# A minibinder at the strand edge of an archaeal acyltransferase

The starting design is a 63-residue minibinder that lays its second helix across an archaeal acyltransferase and pairs its second strand with a strand of that target. All structures and binding effects here are computed estimates, not measurements.

Target sequence: MNRVSKEYNDFCIIVGKPKIADNVWIGYFTLLDGSGGLIVEENVSISSGAQIITHSTHVRTVRESKFINGRKNDKDVLHAPVKIERGCFIGSNAVVLMGVTIGHHSIIGAGTVVTKDVPPYSMVTGVPGKVTGSSKKFLKNDSKD

Starting design: MEVRTMNREEALRFAEEFARNNANGERFERLFEQALRYADGEPITAKFRDDSGKRYELIVERE

Folding the sequences together gives this model.
């Protein structure tokens, strides 16, 4: 059985050039921001409406800074990478903020705003996201044979 | 699959025409406009399908 999949669903928006591994599912109306660096490891599922954020202009806005040609040269535009490790599930309409690493085999609940690193095998829910459980209850069969 | 490369102004015009001619067009146009503002000059790749099932990869170049 061939398990290789590079399926992107319709209305996926990719910014910059993120590194996206094989067997990744990306749902409808998603935003994958690679401008601050984005790595999506294999066997990750990103559900419809999810947004992965790797930069922000909030400092520029609050300081009322003038527009500077070339956002990368603007000290008030922040960039920070996101890494989504293998086997993670990102729920529908979840938001992953810049600078976050989501540890492998974690489940991000629908509508969650992830503001901090997530340990492996976590279940994370809410706004702001909190670890509310473990994904290990779903590992009755080892996928490595 | 049709790959089209364009600048920001061309991309906004494309999205407006797409919205007039396709059932999911308004939703796509809103997301695309928000994505362009969010990207702030970074290149964008959008992958989508029109009502006939034709697949597109729209590449908006760096400003």
């Amino acid at each position: 059985m061939n398990r290789v999949s590079k399926e992107y669903n319709d209305f996926c928006i990719i910014v910059g050039k993120p590194k996206i591994a094989d067997n990744v599912w990306i749902g409808y109306f998603t935003l994958l921001d690679g401008s601050g660096g984005l790595i999506v490891e294999e066997n990750v599922s990103i559900s419809s409406g999810a947004q992965i954020i790797t930069h922000s202009t909030h400092v520029r806005t609050v300081r009322e800074s003038k527009f500077i040609n070339g956002r990368k040269n603007d000290k008030d535009v922040l960039h920070a990478p996101v890494k989504i490790e293998r086997g993670c599930f990102i729920g529908s309409n979840a938001v992953v903020l810049m600078g976050v690493t989501i540890g492998h085999h974690s489940i991000i609940g629908a509508g969650t705003v992830v503001t901090k690193d997530v340990p492996p095998y976590s279940m994370v829910t809410g706004v702001p996201g909190k670890v509310t459980g473990s994904s290990k209850k779903f590992l009755k069969n080892d996928s490595k044979d | 699959m049709e790959v089209r490369t364009m600048n920001r102004e061309e991309a906004l015009r494309f999205a407006e025409e797409f919205a007039r001619n396709n059932a999911n067009g308004e939703r796509f146009e809103r997301l695309f406009e928000q994505a362009l503002r969010y990207a702030d000059g970074e290149p964008i790749t959008a992958k989508f399908r029109d009502d006939s099932g034709k697949r597109y990869e729209l590449i908006v170049e760096r400003e």

Along the binder's helix, Phe28 meets target Phe11, Ala35 meets target Ile13, and Tyr38 reaches the patch around target Ile53. The following loop offers acidic side chains to target Arg71 and Lys72. Below, target residues are marked as such, and all others belong to the binder.

## The helix end, the loop and the paired strand

With phenylalanine in place of Tyr38 and alanine in place of Arg62, predicted binding stays about level. The ring still touches target Leu31, Asp33, Ile53 and His55 but gives up the tyrosine's hydrogen bonds. Near the binder's C-terminus, alanine removes a positive charge close to target Lys72. The swaps may each matter little, or they may cancel. The starting design remains the current lead.

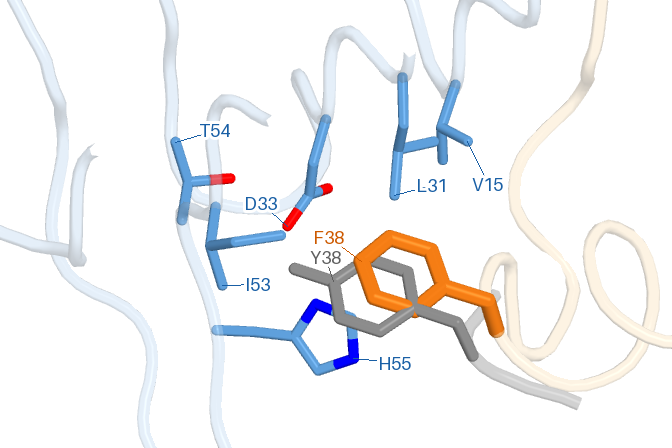
Phenylalanine (orange) in place of Tyr38 (gray), with target residues including Leu31, Asp33, Ile53 and His55 in blue. These views use one predicted model apiece and draw its polar contacts as dashes; a bond that most other predictions lack is treated as absent in the text.

When introduced together, lysine in place of Asp40 and histidine in place of Phe48 are predicted to impair binding. The loop aspartate forms a salt bridge with target Arg71, and the strand phenylalanine rests against target Phe11. The variant cannot be placed reliably, and either charge reversal or a more polar ring could be responsible.

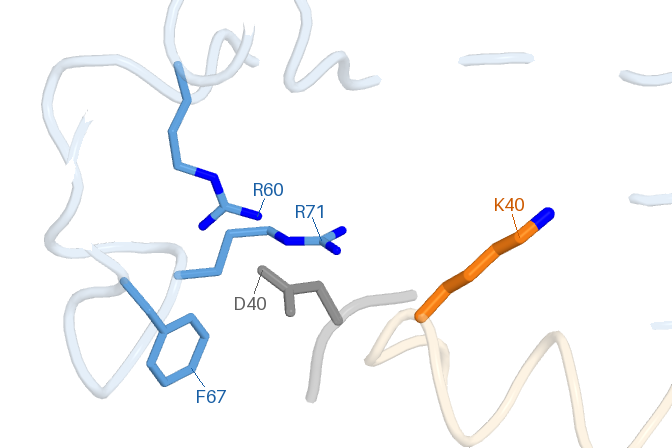
Lysine in place of Asp40, laid onto the earlier design's pose near target Arg60, Phe67 and Arg71.

As far as modelled binding goes, isoleucine in place of Thr45 with methionine in place of Ala46 is detrimental. In the current lead, Thr45 pairs through its backbone with target Ile14, while Ala46 only grazes target Cys12 and Ile13. No dependable arrangement emerges for the variant, perhaps because added bulk disturbs the strand pairing.

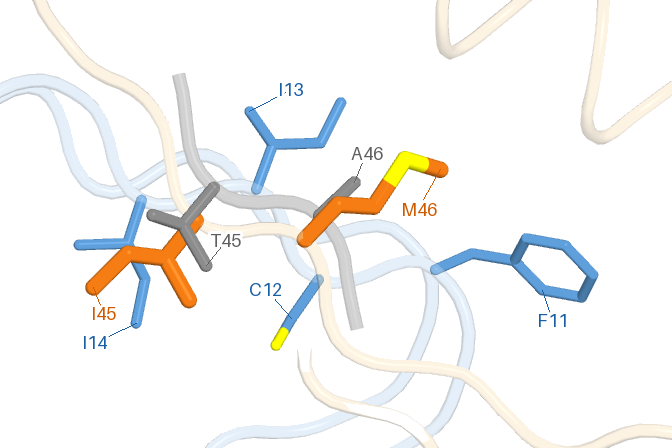
Isoleucine in place of Thr45 and methionine in place of Ala46, beside target Phe11 through Ile14.

With valine in place of Glu42, predicted binding rises. This loop position trades a salt bridge to target Lys72 for packing against target Val15 and Ser35. Nearby, Asp40 stops resting on target Arg71 and takes over the bridge to target Lys72, although it also approaches the negative charge of target Asp74. Arg62 no longer crowds that lysine. The loop seems to gain nonpolar contact without sacrificing charge pairing, and this variant becomes the current lead.

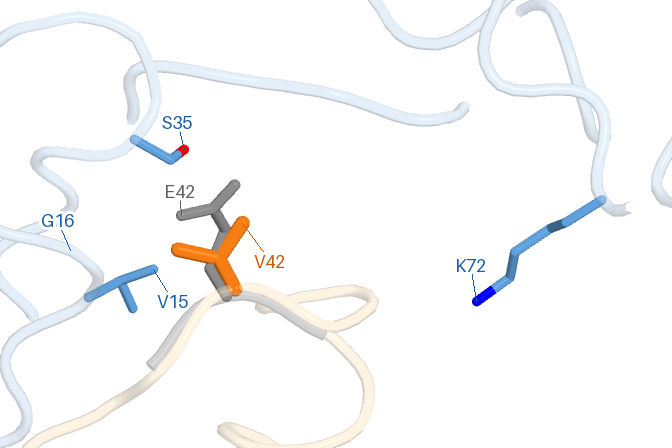
Valine in place of Glu42, with target Val15, Gly16, Ser35 and Lys72.

## The nonpolar ridge and its charged border

Introduced into this lead, glutamate in place of Phe28 is expected to impair binding severely. The helix's phenylalanine covers target Phe11, which forms a nonpolar ridge with target Ile13 and Val15. A carboxylate is costly to bury against such a surface, which may explain why the variant finds no convincing fit.

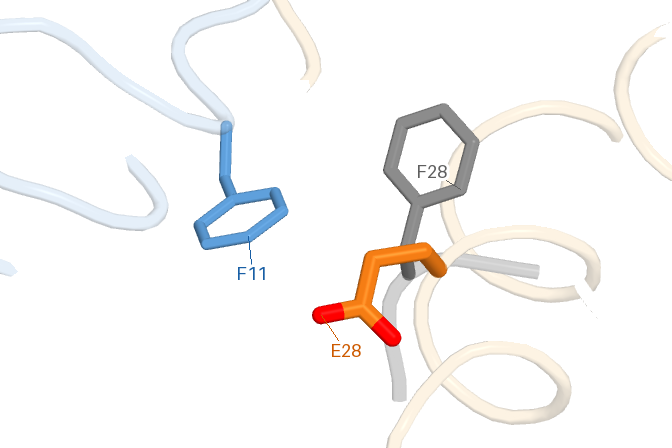
Glutamate in place of Phe28, beside target Phe11.

For computed binding, alanine in place of Asp40 is detrimental. Alanine touches target Phe67 and avoids repulsion from target Asp74, but it forfeits salt bridges to target Arg60 and Lys72. Elsewhere, Asn24 gains contact with target Phe29, and Tyr38 loses contact with target Val15. The bridges appear to be worth more than their replacements, and Asp40 stays.

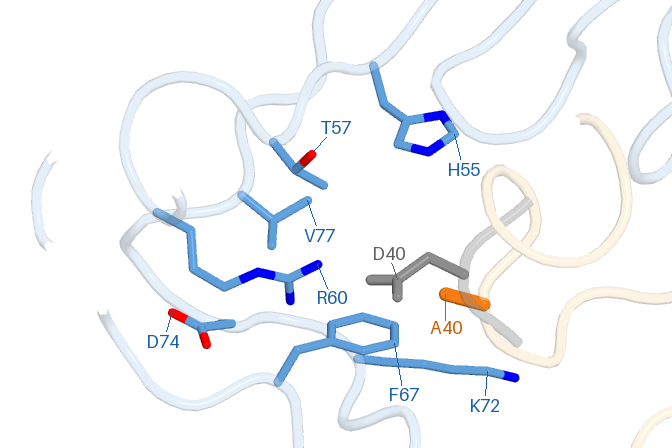
Alanine in place of Asp40, among target residues including Arg60, Phe67, Lys72 and Asp74.

With tryptophan in place of Asp40 and glutamate in place of Ile44, predicted binding falls sharply. Tryptophan cannot form the loop's salt bridges, and glutamate puts charge where the strand meets target Val15. The variant's position is uncertain, and the loss cannot be assigned to either swap alone.

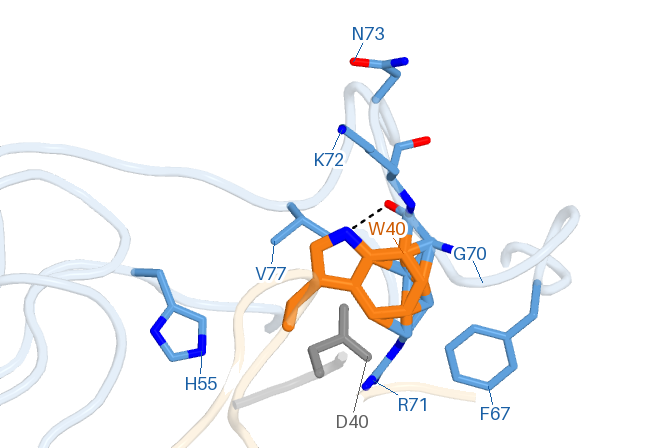
Tryptophan in place of Asp40, near target residues including His55, Phe67, Arg71 and Lys72.

When introduced alone, leucine in place of Ile44 impairs modelled binding. Isoleucine sits against target Val15, whereas the leucine variant has no well-defined placement. Since both side chains are nonpolar and equal in size, shape probably matters: isoleucine branches next to the backbone, a geometry that suits strands.

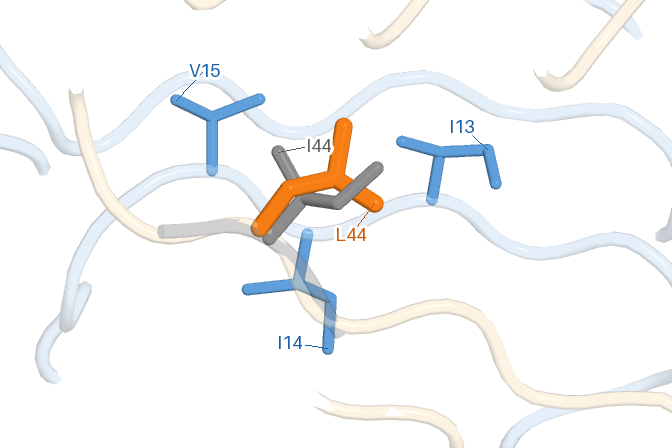
Leucine in place of Ile44, with target Ile13, Ile14 and Val15.

As far as predicted binding goes, methionine in place of Ala35 is highly detrimental. Alanine's methyl group lies against target Ile13, letting the helix approach closely. The variant yields no trustworthy complex, suggesting that a long side chain has no room here.

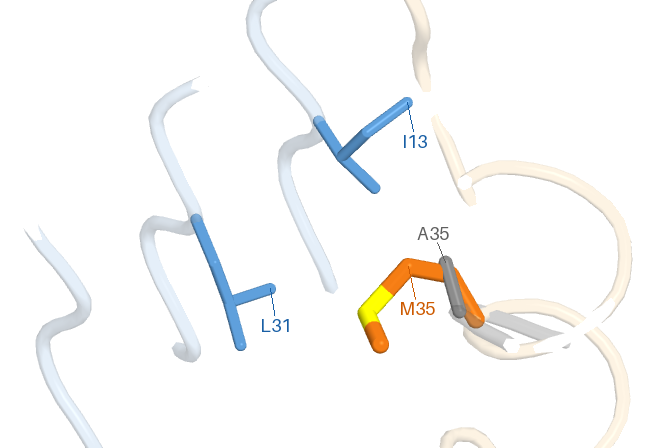
Methionine in place of Ala35, with target Ile13 and Leu31.

With methionine in place of Ala35 and serine in place of Pro43, expected binding drops steeply. In the current lead, the loop proline makes a backbone hydrogen bond with target Gly16. Any flexibility that serine adds apparently fails to offset the bulk facing target Ile13, and the binder's placement is again unresolved.

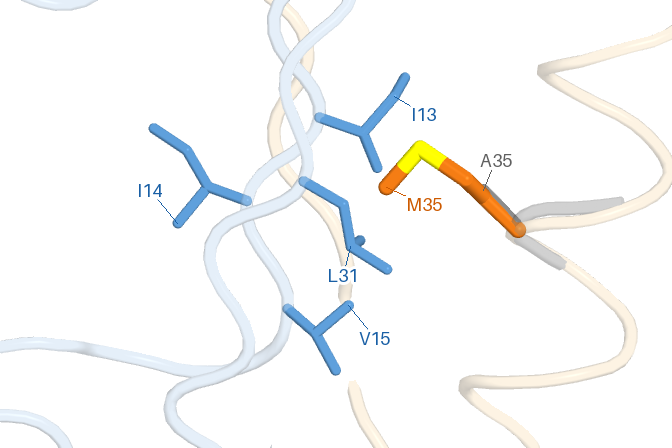
Methionine in place of Ala35, laid onto the earlier design's pose beside target Ile13, Ile14, Val15 and Leu31.

When introduced into the current lead, glutamine in place of Phe28 greatly impairs predicted binding. The ring that meets target Phe11 is gone, and no clear binding mode remains. Because neutral glutamine suffers as glutamate does, charge alone is an unlikely explanation, and the lost aromatic surface is a better one.

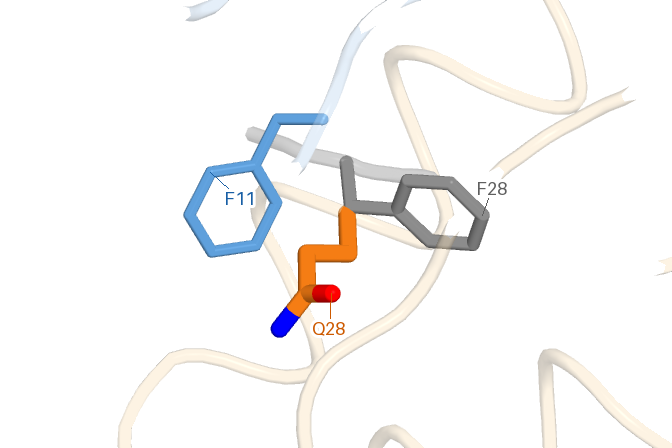
Glutamine in place of Phe28, beside target Phe11.

## The helix face and the flanking strand

In terms of computed binding, glutamine in place of both Arg27 and Arg49 is detrimental. On the helix, Arg27 leans on target Phe29, while on the strand, Arg49 holds target Asp10 through packing, a salt bridge and a backbone hydrogen bond. Shorter, uncharged glutamine may serve either role less well, but the variant's geometry is too uncertain to say which.

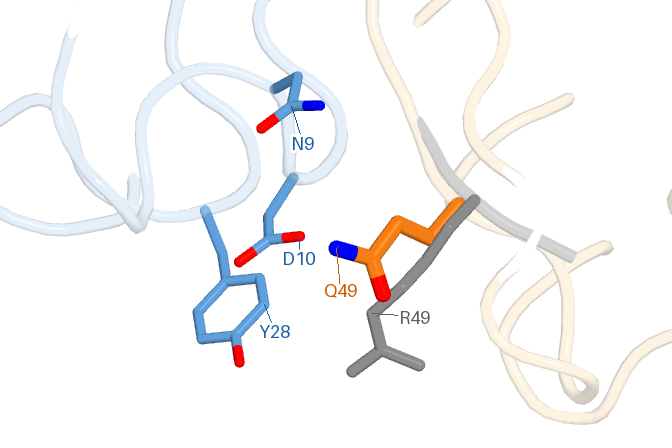
Glutamine in place of Arg49, with target Asn9, Asp10 and Tyr28.

With isoleucine in place of Phe28 and arginine in place of Tyr38, predicted binding falls a long way. The helix loses the ring facing target Phe11 and the ring lodged among target Val15, Leu31, Asp33, Ile53 and His55. Arginine could in principle pair with that aspartate, but no credible complex forms, and the swaps' separate costs are unknown.

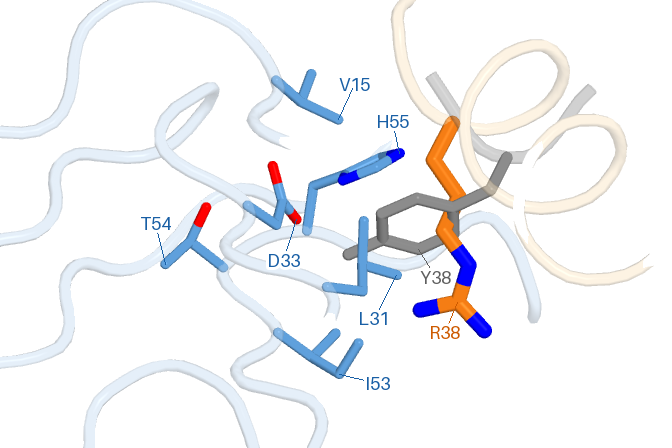
Arginine in place of Tyr38, with target residues including Leu31, Asp33, Ile53 and His55.

Introduced together, phenylalanine in place of the binder's Leu31 and phenylalanine in place of Tyr38 greatly improve predicted binding. The leucine touches target Phe11, Ile13 and Phe29; its replacement leaves the first, keeps the others and adds target Thr30. Phe38 retains the tyrosine's packing and a backbone hydrogen bond to target His55, while shedding the hydroxyl's bonds. In addition, Phe32 and Ile44 reach target Ile13, and Asp40 gains a backbone hydrogen bond to target Lys72.

The helix appears to seat more snugly. The earlier level result involving Phe38 hints that Phe31 matters, but no variant isolates either swap. Both join Val42 in the current lead.

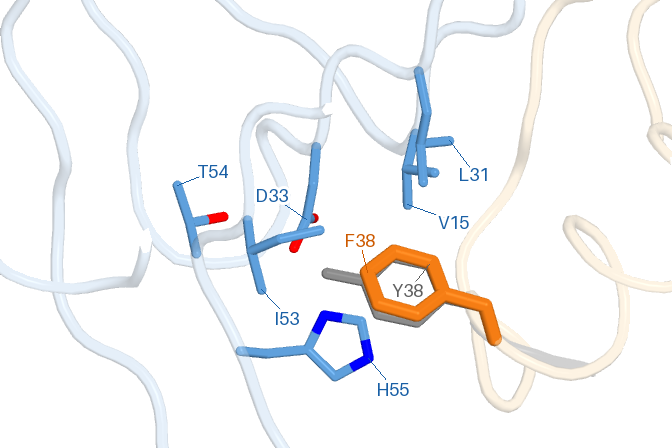
Phenylalanine in place of Tyr38, with target Val15, Leu31, Asp33, Ile53, Thr54 and His55.

As far as modelled binding goes, isoleucine in place of Phe38 is detrimental. The backbone hydrogen bond to target His55 survives, but packing shrinks to target Leu31 alone. Being nonpolar seems insufficient here, since a broad ring spans the patch and isoleucine does not.

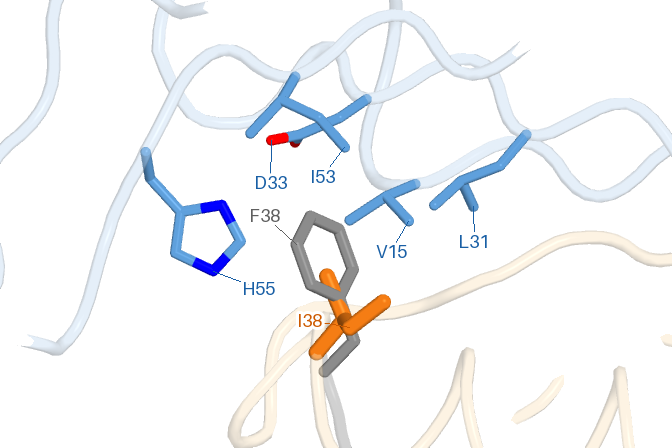
Isoleucine in place of Phe38, with target Val15, Leu31, Asp33, Ile53 and His55.

With aspartate in place of Thr45, predicted binding falls. Backbone pairing with target Ile14 persists, though Lys47 no longer touches that residue. Arg49 loses its backbone hydrogen bond to target Asp10, while Arg55 gains a salt bridge there. These mixed changes do not clearly explain the result, although aspartate's weak preference for strands may contribute.

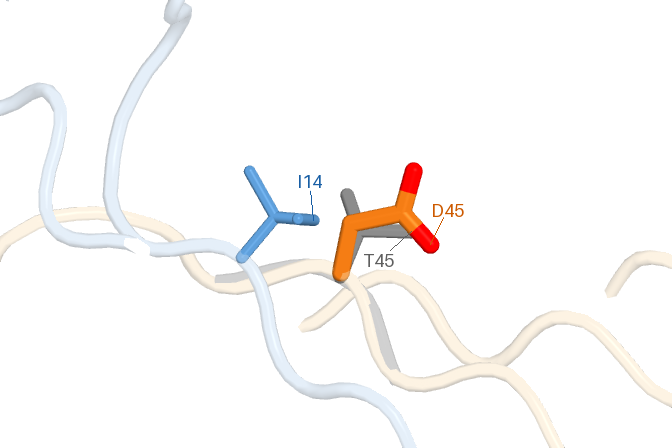
Aspartate in place of Thr45, beside target Ile14.

## The whole interface

The best design overall carries Phe31, Phe38 and Val42. It is predicted to bind far better than the starting design, with a confidently modelled interface.

Final design: MEVRTMNREEALRFAEEFARNNANGERFERFFEQALRFADGVPITAKFRDDSGKRYELIVERE

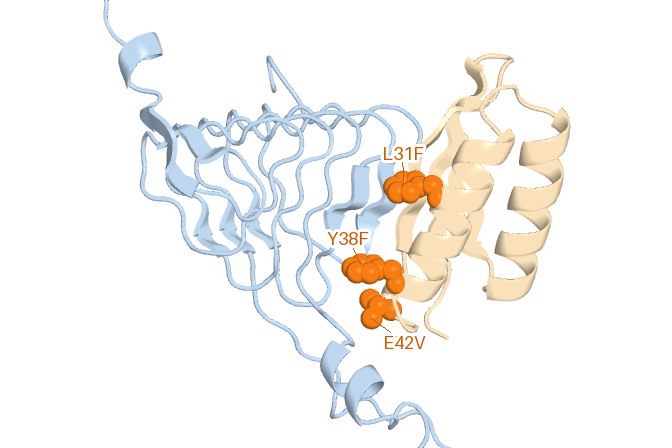
The final complex, with the target pale blue, the binder pale orange and the side chains that differ from the start as orange spheres.

The predictions favor an aromatic helix face: Phe28 against target Phe11, Phe31 across target Ile13, Phe29 and Thr30, and a ring at position 38, where the hydroxyl appears dispensable. Between them, position 35 is best kept small. In the loop, they favor valine at 42 against target Val15 and aspartate at 40 beside target Arg60 and Lys72. Along the paired strand, they favor Ile44 and Thr45. Support for keeping Arg27, Ala46, Phe48 and Arg49 is weaker, because each is changed only alongside another swap. The predictions disfavor polar side chains at 28, bulk at 35, loss of the ring at 38 or the acid at 40, aspartate at 45, and even a modest change of branching at 44.